# Reshaping a minibinder against an F420-dependent oxidoreductase

The target was a TIGR03618 family F420-dependent PPOX class oxidoreductase from Actinomycetota.

Target sequence: MVSRESTTSRNHSGKLAEYCEDMDIEAALEHIRKNGAGTLATLFPDGRPHLSVVFASVVDDALWISSRQPLVKAKNIRRDQRVAFSSGIGEWVTVEGTGHIHDGDDVLERLRTYYRTARGEHPDWNEYDRAMIRDQRLIIEIVPARAYGGARG

Starting minibinder sequence: MPKELEYNGFFLNDAEARKDGDEYVLTFFYRKGDERSKKKFRFKTKKELKKFLRRQGIDVDEVPSHNYNLF

All structures and binding effects were predicted from computer-generated interfaces, and none was measured.

## 1. E16I/R36D

In the starting binder, strand residue E16 formed a salt bridge with target R119, and R36 hydrogen-bonded to the backbone of target A118. After E16I/R36D, the binder showed a large loss in predicted affinity. I16 lay against target Y115 and R119, while D36 made no lasting contact. Nonpolar packing probably could not replace the lost polar links. The starting sequence remained the working design.

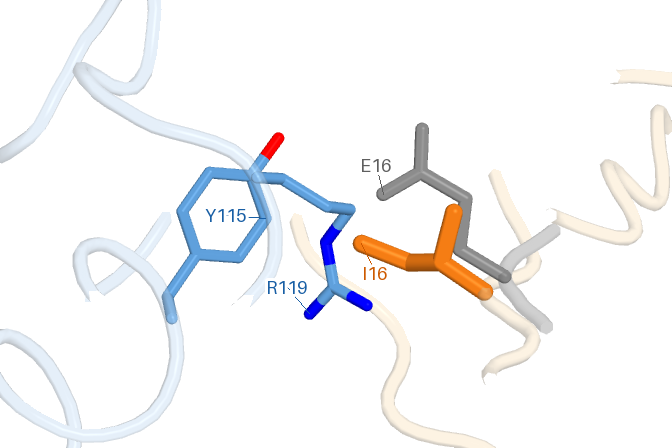
E16I is shown with the old side chain in gray, the new one in orange, and target Y115 and R119 in blue. Throughout, dashed lines are the polar contacts of just the one model drawn; some don't hold up in repeat predictions, and the text doesn't count them.

## 2. R18K/D61V

Binder R18 formed a salt bridge with target E127, and D61 formed one with target R68 while touching L71. With R18K/D61V, the binder was expected to bind far less tightly. V61 still touched target L71 and kept a backbone hydrogen bond to R137, but both salt bridges disappeared, which likely explained the drop.

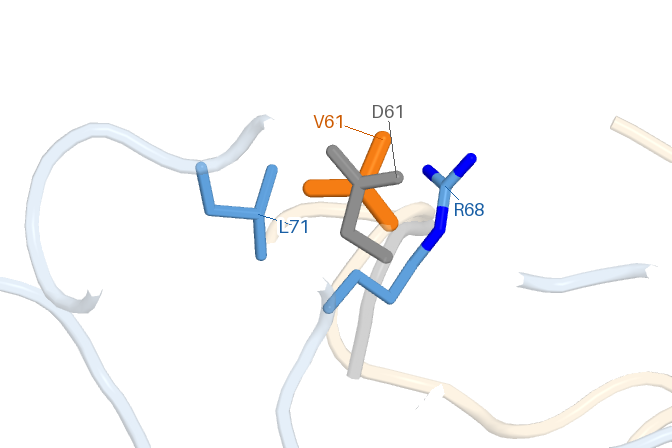
D61V is shown beside target R68 and L71.

## 3. Y68F/N69D/F71R

At the binder's tail, Y68 and N69 contacted target R134, and F71 rested on target R68 and D135. The variant carrying Y68F/N69D/F71R was predicted to outperform the working design and replaced it. F68 and D69 kept the contacts with R134, but D69 sat near target D135 and R71 near target R68, both pairings of like charges. These contacts did not explain the gain.

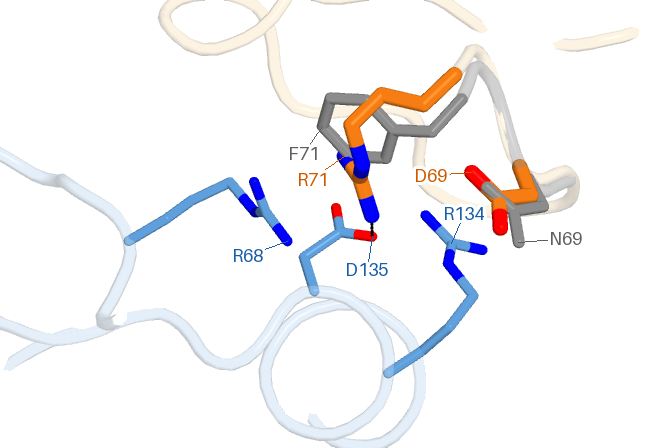
F71R and N69D appear with target R68, R134 and D135.

## 4. G57V/S65K

Binder G57 grazed target V53, while S65 hydrogen-bonded to target R134 through both backbone and side chain. Our calculations indicated that G57V/S65K strongly disfavored complex formation. V57 added little contact. K65 gained a salt bridge with target D135 but lost the side-chain bond and approached the positive target R137, plausibly a poor exchange.

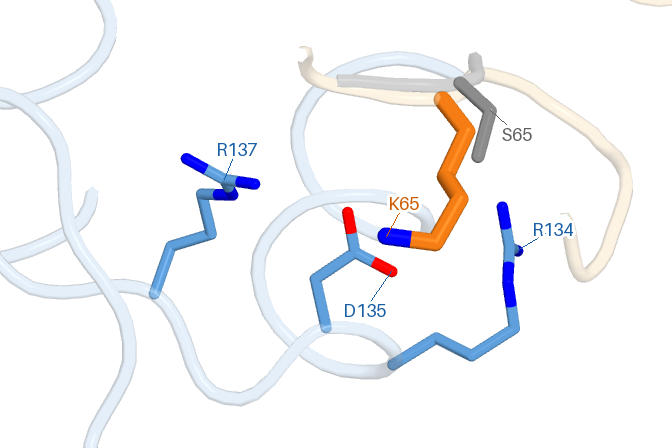
S65K is drawn among target R134, D135 and R137.

## 5. P64S/H66E/R71K

Binder P64 touched target R137, and R71 touched target R68. Binder H66 nestled against target Y115 and Y128 and hydrogen-bonded to H122. After P64S/H66E/R71K, predicted affinity fell relative to the working design. S64 bonded to target R119 and K71 paired with target D135, but E66 brought negative charge close to target E127. That repulsion, or a looser loop without proline, may have outweighed the additions.

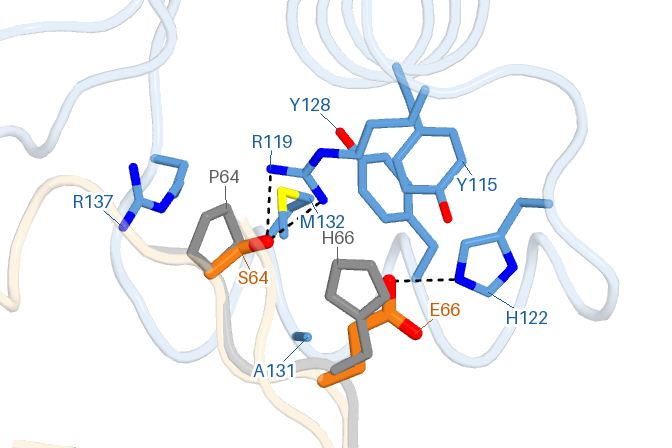
H66E and P64S are shown with target residues including Y115, R119, H122, Y128 and R137.

## 6. G57M/D69Q/R71F

Binder G57 skimmed target V53, D69 lay against target R134, and R71 against target R68. With G57M/D69Q/R71F, the binder was expected to bind about as tightly, and the working design was kept. M57 remained peripheral, Q69 still touched R134, and F71 met target R68 and D135. Removing the like-charge pairings brought no net benefit, suggesting that they cost little.

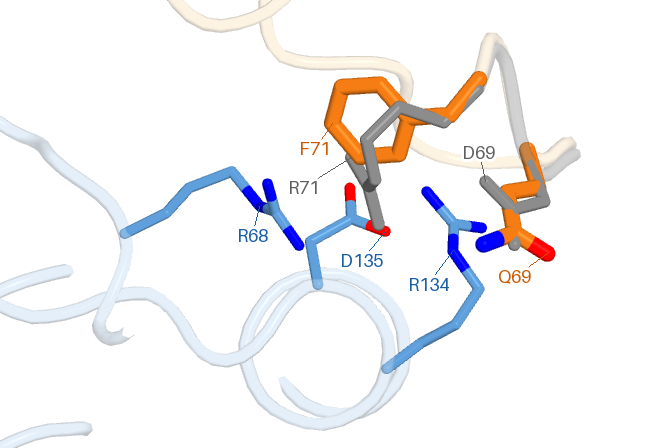
R71F and D69Q appear beside target R68, R134 and D135.

## 7. G57T/E62Y

Binder G57 lay at the edge of target V53, while E62 contacted target V54 and F55 and formed a salt bridge with K73. The variant carrying G57T/E62Y was predicted to underperform the working design by a wide margin. It could not be placed reliably on the target. A bulky ring at 62 or a branched residue at 57 might have disturbed the loop.

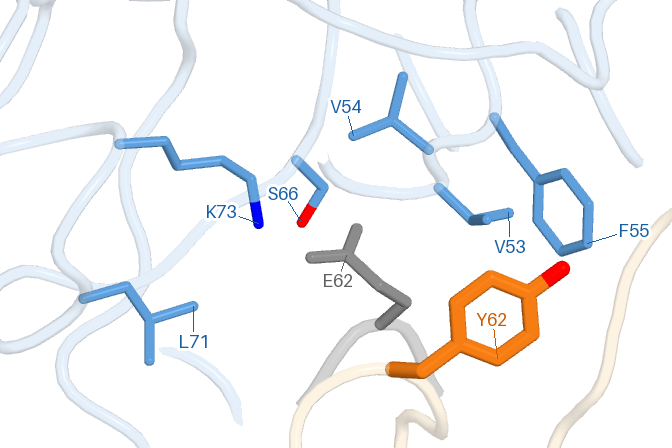
E62Y is shown with target residues including V53, V54, F55 and K73.

## 8. D14G/H66Y

Binder D14 formed a salt bridge with target R119, and H66 sat among target Y115, H122 and Y128. Our calculations indicated that D14G/H66Y favored complex formation, and both substitutions were carried forward. Y66 kept the hydrogen bond to target H122, pressed against H122, E127, Y128 and A131, and bonded through its backbone to R134. G14 gave up the salt bridge, so the larger ring was a plausible source of the gain, though it was not tested alone.

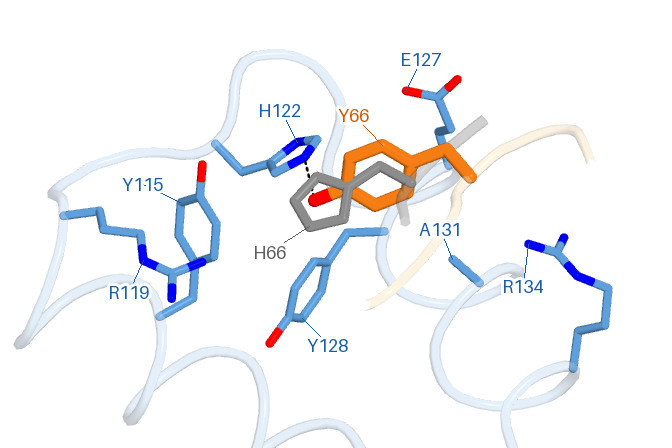
H66Y is drawn with target residues including H122, E127, Y128 and A131.

## 9. E62K/Y66V/F68Y

Binder E62 paired with target K73, Y66 occupied the site around target H122 and Y128, and the F68 backbone bonded to target R134. After E62K/Y66V/F68Y, the binder showed a loss in predicted affinity. K62 shifted to target V53, Y68 kept the backbone bond, and V66 touched only target E127. Valine was probably too small for the site, although the lost salt bridge may also have mattered.

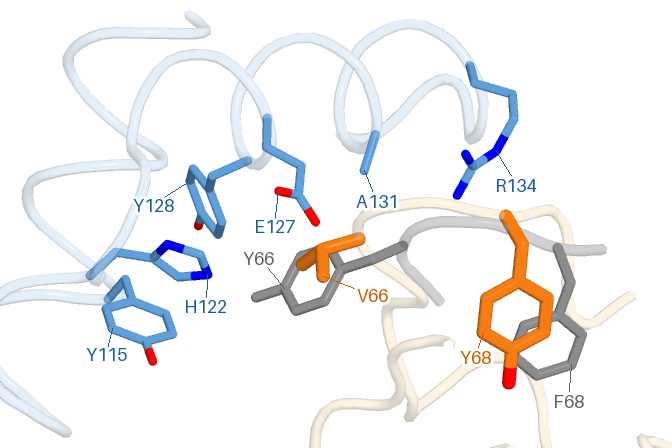
Y66V and F68Y appear with target residues including H122, E127, Y128 and R134.

## 10. F11L/T45N/E62Q

Binder F11 touched target N35, T45 had no stable partner, and E62 contacted target V54, F55 and K73. With F11L/T45N/E62Q, the binder was expected to bind about as tightly, so the working design stood. L11 still met N35, and N45 stayed unengaged. Q62 retained V54 and F55 without the salt bridge to K73, suggesting that this bridge was dispensable.

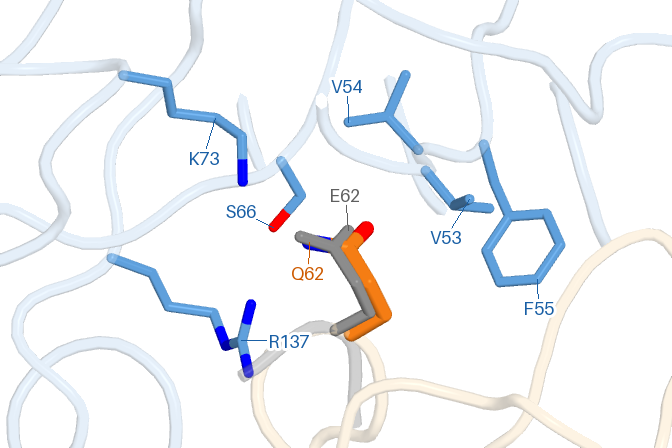
E62Q is shown near target residues including V54, F55 and K73.

## 11. F11L/E62Q/Y66W

Binder F11 leaned on target N35, E62 on target V54 and F55, and Y66 hydrogen-bonded to target H122. The variant carrying F11L/E62Q/Y66W was predicted to outperform the working design and took its place. L11 only brushed N35, and Q62 bonded to the backbone of target V53. W66 lost tyrosine's hydrogen bonds but spread across target Y115, H122, E127, Y128 and A131. Because the other substitutions had been neutral alongside T45N in variant 10, the broad indole ring likely supplied the gain.

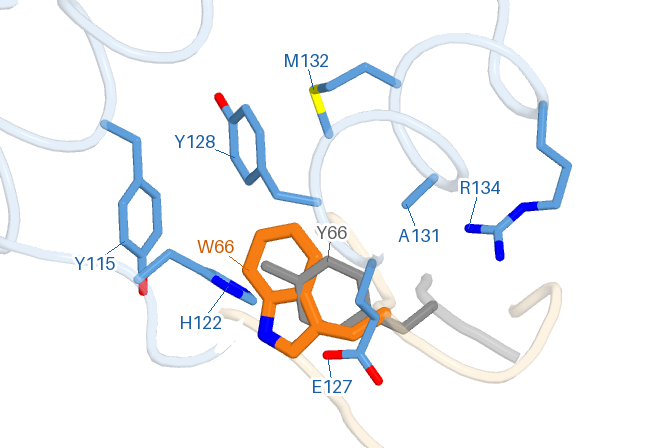
Y66W is drawn among target residues including Y115, H122, E127, Y128 and A131.

## 12. E16K/D69A/R71L

Binder E16 now hydrogen-bonded to target Y115, while D69 and R71 rested on target R134 and R68, respectively. Our calculations indicated that E16K/D69A/R71L strongly disfavored complex formation. A69 and L71 preserved the tail's packing, but K16 disengaged. Since the tail had tolerated change in variant 6, the charge reversal at 16 seemed the likeliest cause.

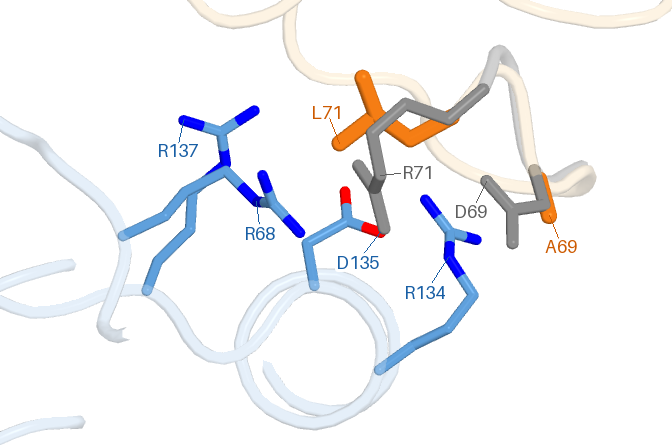
R71L and D69A appear with target R68, R134, D135 and R137.

## 13. R18K/F29Y/V63F

Binder R18 paired with target E127, F29 lay against target R119, and V63 grazed target R137. After R18K/F29Y/V63F, predicted affinity dropped sharply. No dependable bound arrangement emerged, so contacts could not explain the result. R18K had also featured in variant 2, hinting that lysine could not stand in for the longer arginine.

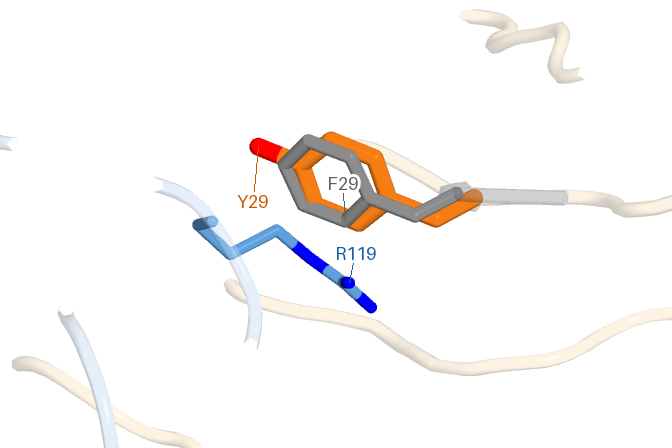
F29Y is shown beside target R119.

## 14. N13Q/Q62F/R71V

Binder N13 hydrogen-bonded to target N35 and R119, Q62 bonded to the backbone of target V53, and R71 touched target R68. With N13Q/Q62F/R71V, the binder was expected to bind much less tightly. Q13 kept N35 but exchanged R119 for the backbone of target G36. F62 touched V53 without bonding, and V71 scarcely reached R68. The lost hydrogen bonds may have contributed.

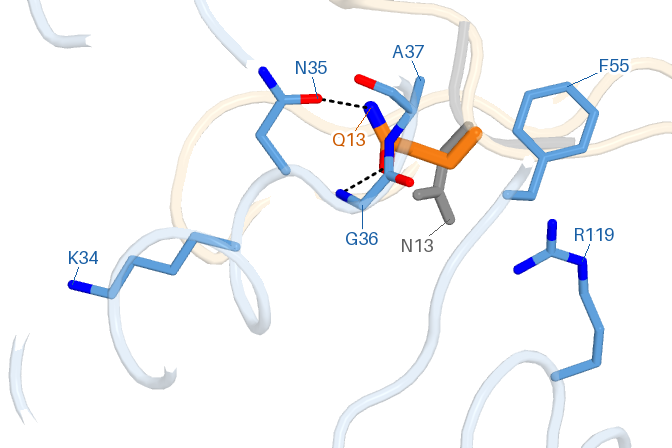
N13Q is drawn with target residues including N35, G36 and R119.

## 15. L12N/S65D

Binder L12 lightly touched target N35, A37 and F55, and S65 hydrogen-bonded to target R134. The variant carrying L12N/S65D was predicted to fall far short of the working design. N12 stayed marginal, and D65 formed a salt bridge with R134 but approached the acidic target D135. Neighboring binder N13 also lost its side-chain hydrogen bonds, so either repulsion or a disturbed strand could have been responsible.

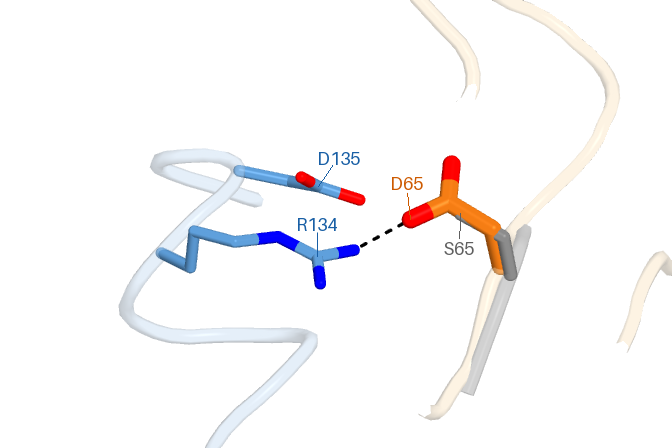
S65D appears beside target R134 and D135.

## 16. F29D/P64K/W66Y

Binder F29 rested on target R119, P64 skimmed target M132 and R137, and W66 covered the site around target Y115 and Y128. Our calculations indicated that F29D/P64K/W66Y strongly disfavored complex formation. D29 gained a salt bridge with R119, but binder N13 lost its bonds to that arginine. K64 met target Y128 and M132 while nearing the positive R137, and Y66 did not reach Y115. The cost was possibly shared.

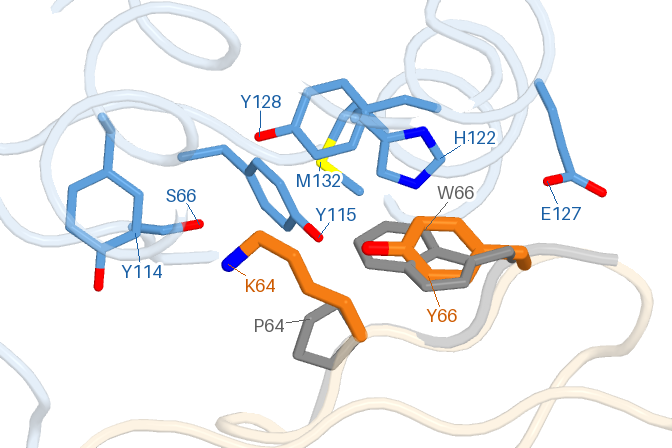
W66Y and P64K are shown with target residues including Y115, H122, Y128 and M132.

## 17. N13D/R18S/V63F

Binder N13 linked target N35 and R119, R18 paired with target E127, and V63 brushed target R137. After N13D/R18S/V63F, the binder showed a large loss in computed affinity. D13 formed a salt bridge with R119 but left N35, S18 had no lasting partner, and the F63 backbone bonded to R137. Losing the E127 bridge was again a plausible cause.

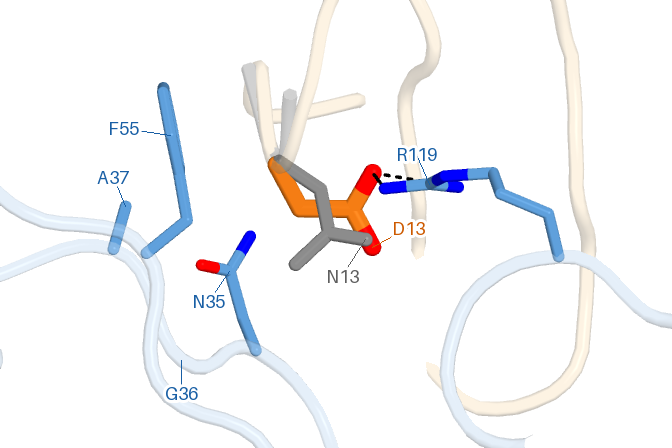
N13D is drawn near target residues including N35 and R119.

## 18. E16S/G33N/D61S

Binder E16 bonded to target Y115, G33 grazed target K34, and D61 engaged target R68, L71 and R137. With E16S/G33N/D61S, the binder was expected to bind far less tightly. Its placement was too uncertain to assign contacts. Serine could not have preserved the salt bridge to target R68, which offered one possible explanation.

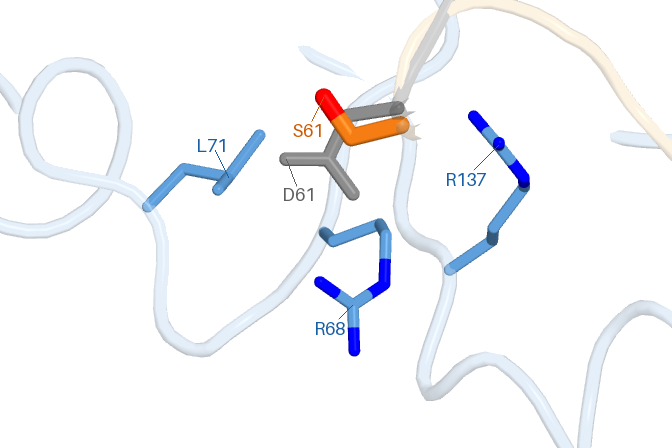
D61S is shown with target R68, L71 and R137, with the variant laid onto the earlier design's pose.

## 19. R18Y/S65L

Binder R18 formed its salt bridge with target E127, and the S65 hydroxyl bonded to target R134. The variant carrying R18Y/S65L was predicted to greatly underperform the working design. No reliable complex emerged, but neither new side chain could have reproduced the old interaction, which may account for the loss.

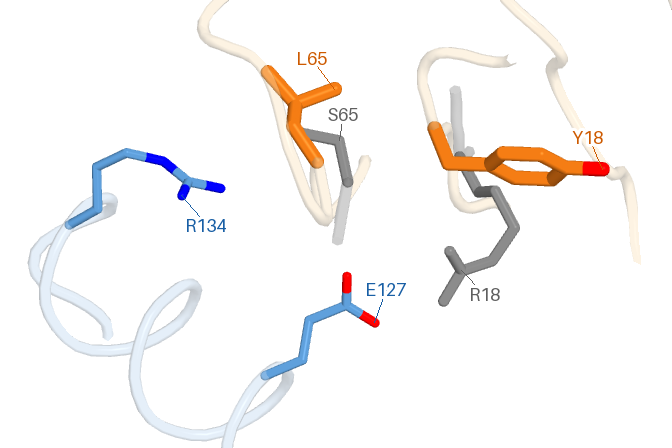
S65L and R18Y appear with target E127 and R134.

## The final design and what the predictions favored

The best design was variant 11, carrying F11L/D14G/E62Q/H66W/Y68F/N69D/F71R relative to the start. It was predicted to bind far better than the starting binder, with a confidently modelled interface.

Final sequence: MPKELEYNGFLLNGAEARKDGDEYVLTFFYRKGDERSKKKFRFKTKKELKKFLRRQGIDVDQVPSWNFDLR

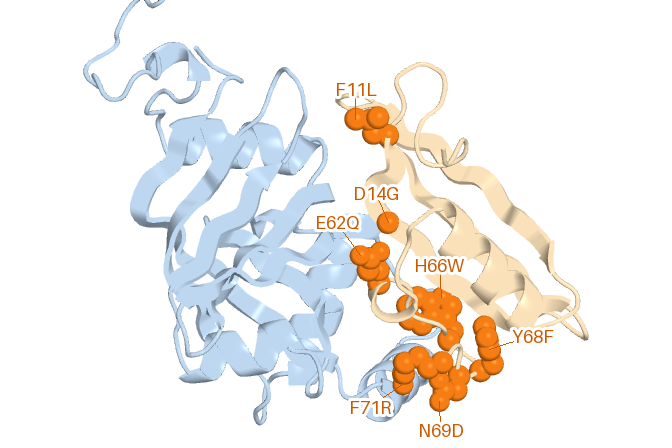
The final complex is shown with the target in pale blue, the binder in pale orange, and side chains that differ from the start as orange spheres.

The predictions favored a large aromatic residue at binder position 66, with tryptophan the best of those tried, spanning target Y115, H122, E127, Y128 and A131. They also favored keeping the salt bridges from binder R18 to target E127 and from binder D61 to target R68. Hydrogen bonds came from binder N13 to target N35 and R119, from an acidic E16 to target Y115, and from a small, neutral S65 to target R134. Binder F29 lay against target R119, while binder R31 and R36 held the target backbone.

Glutamate or glutamine suited binder position 62, and positions 69 and 71 seemed more tolerant. The predictions argued against replacing R18 or D61, even R18 with lysine, and against valine or glutamate at 66, aromatic rings at 62, and charged or bulky residues at 65. Because substitutions came in groups, these preferences remained inferences. A new salt bridge repeatedly failed to rescue a variant that also lost existing contacts.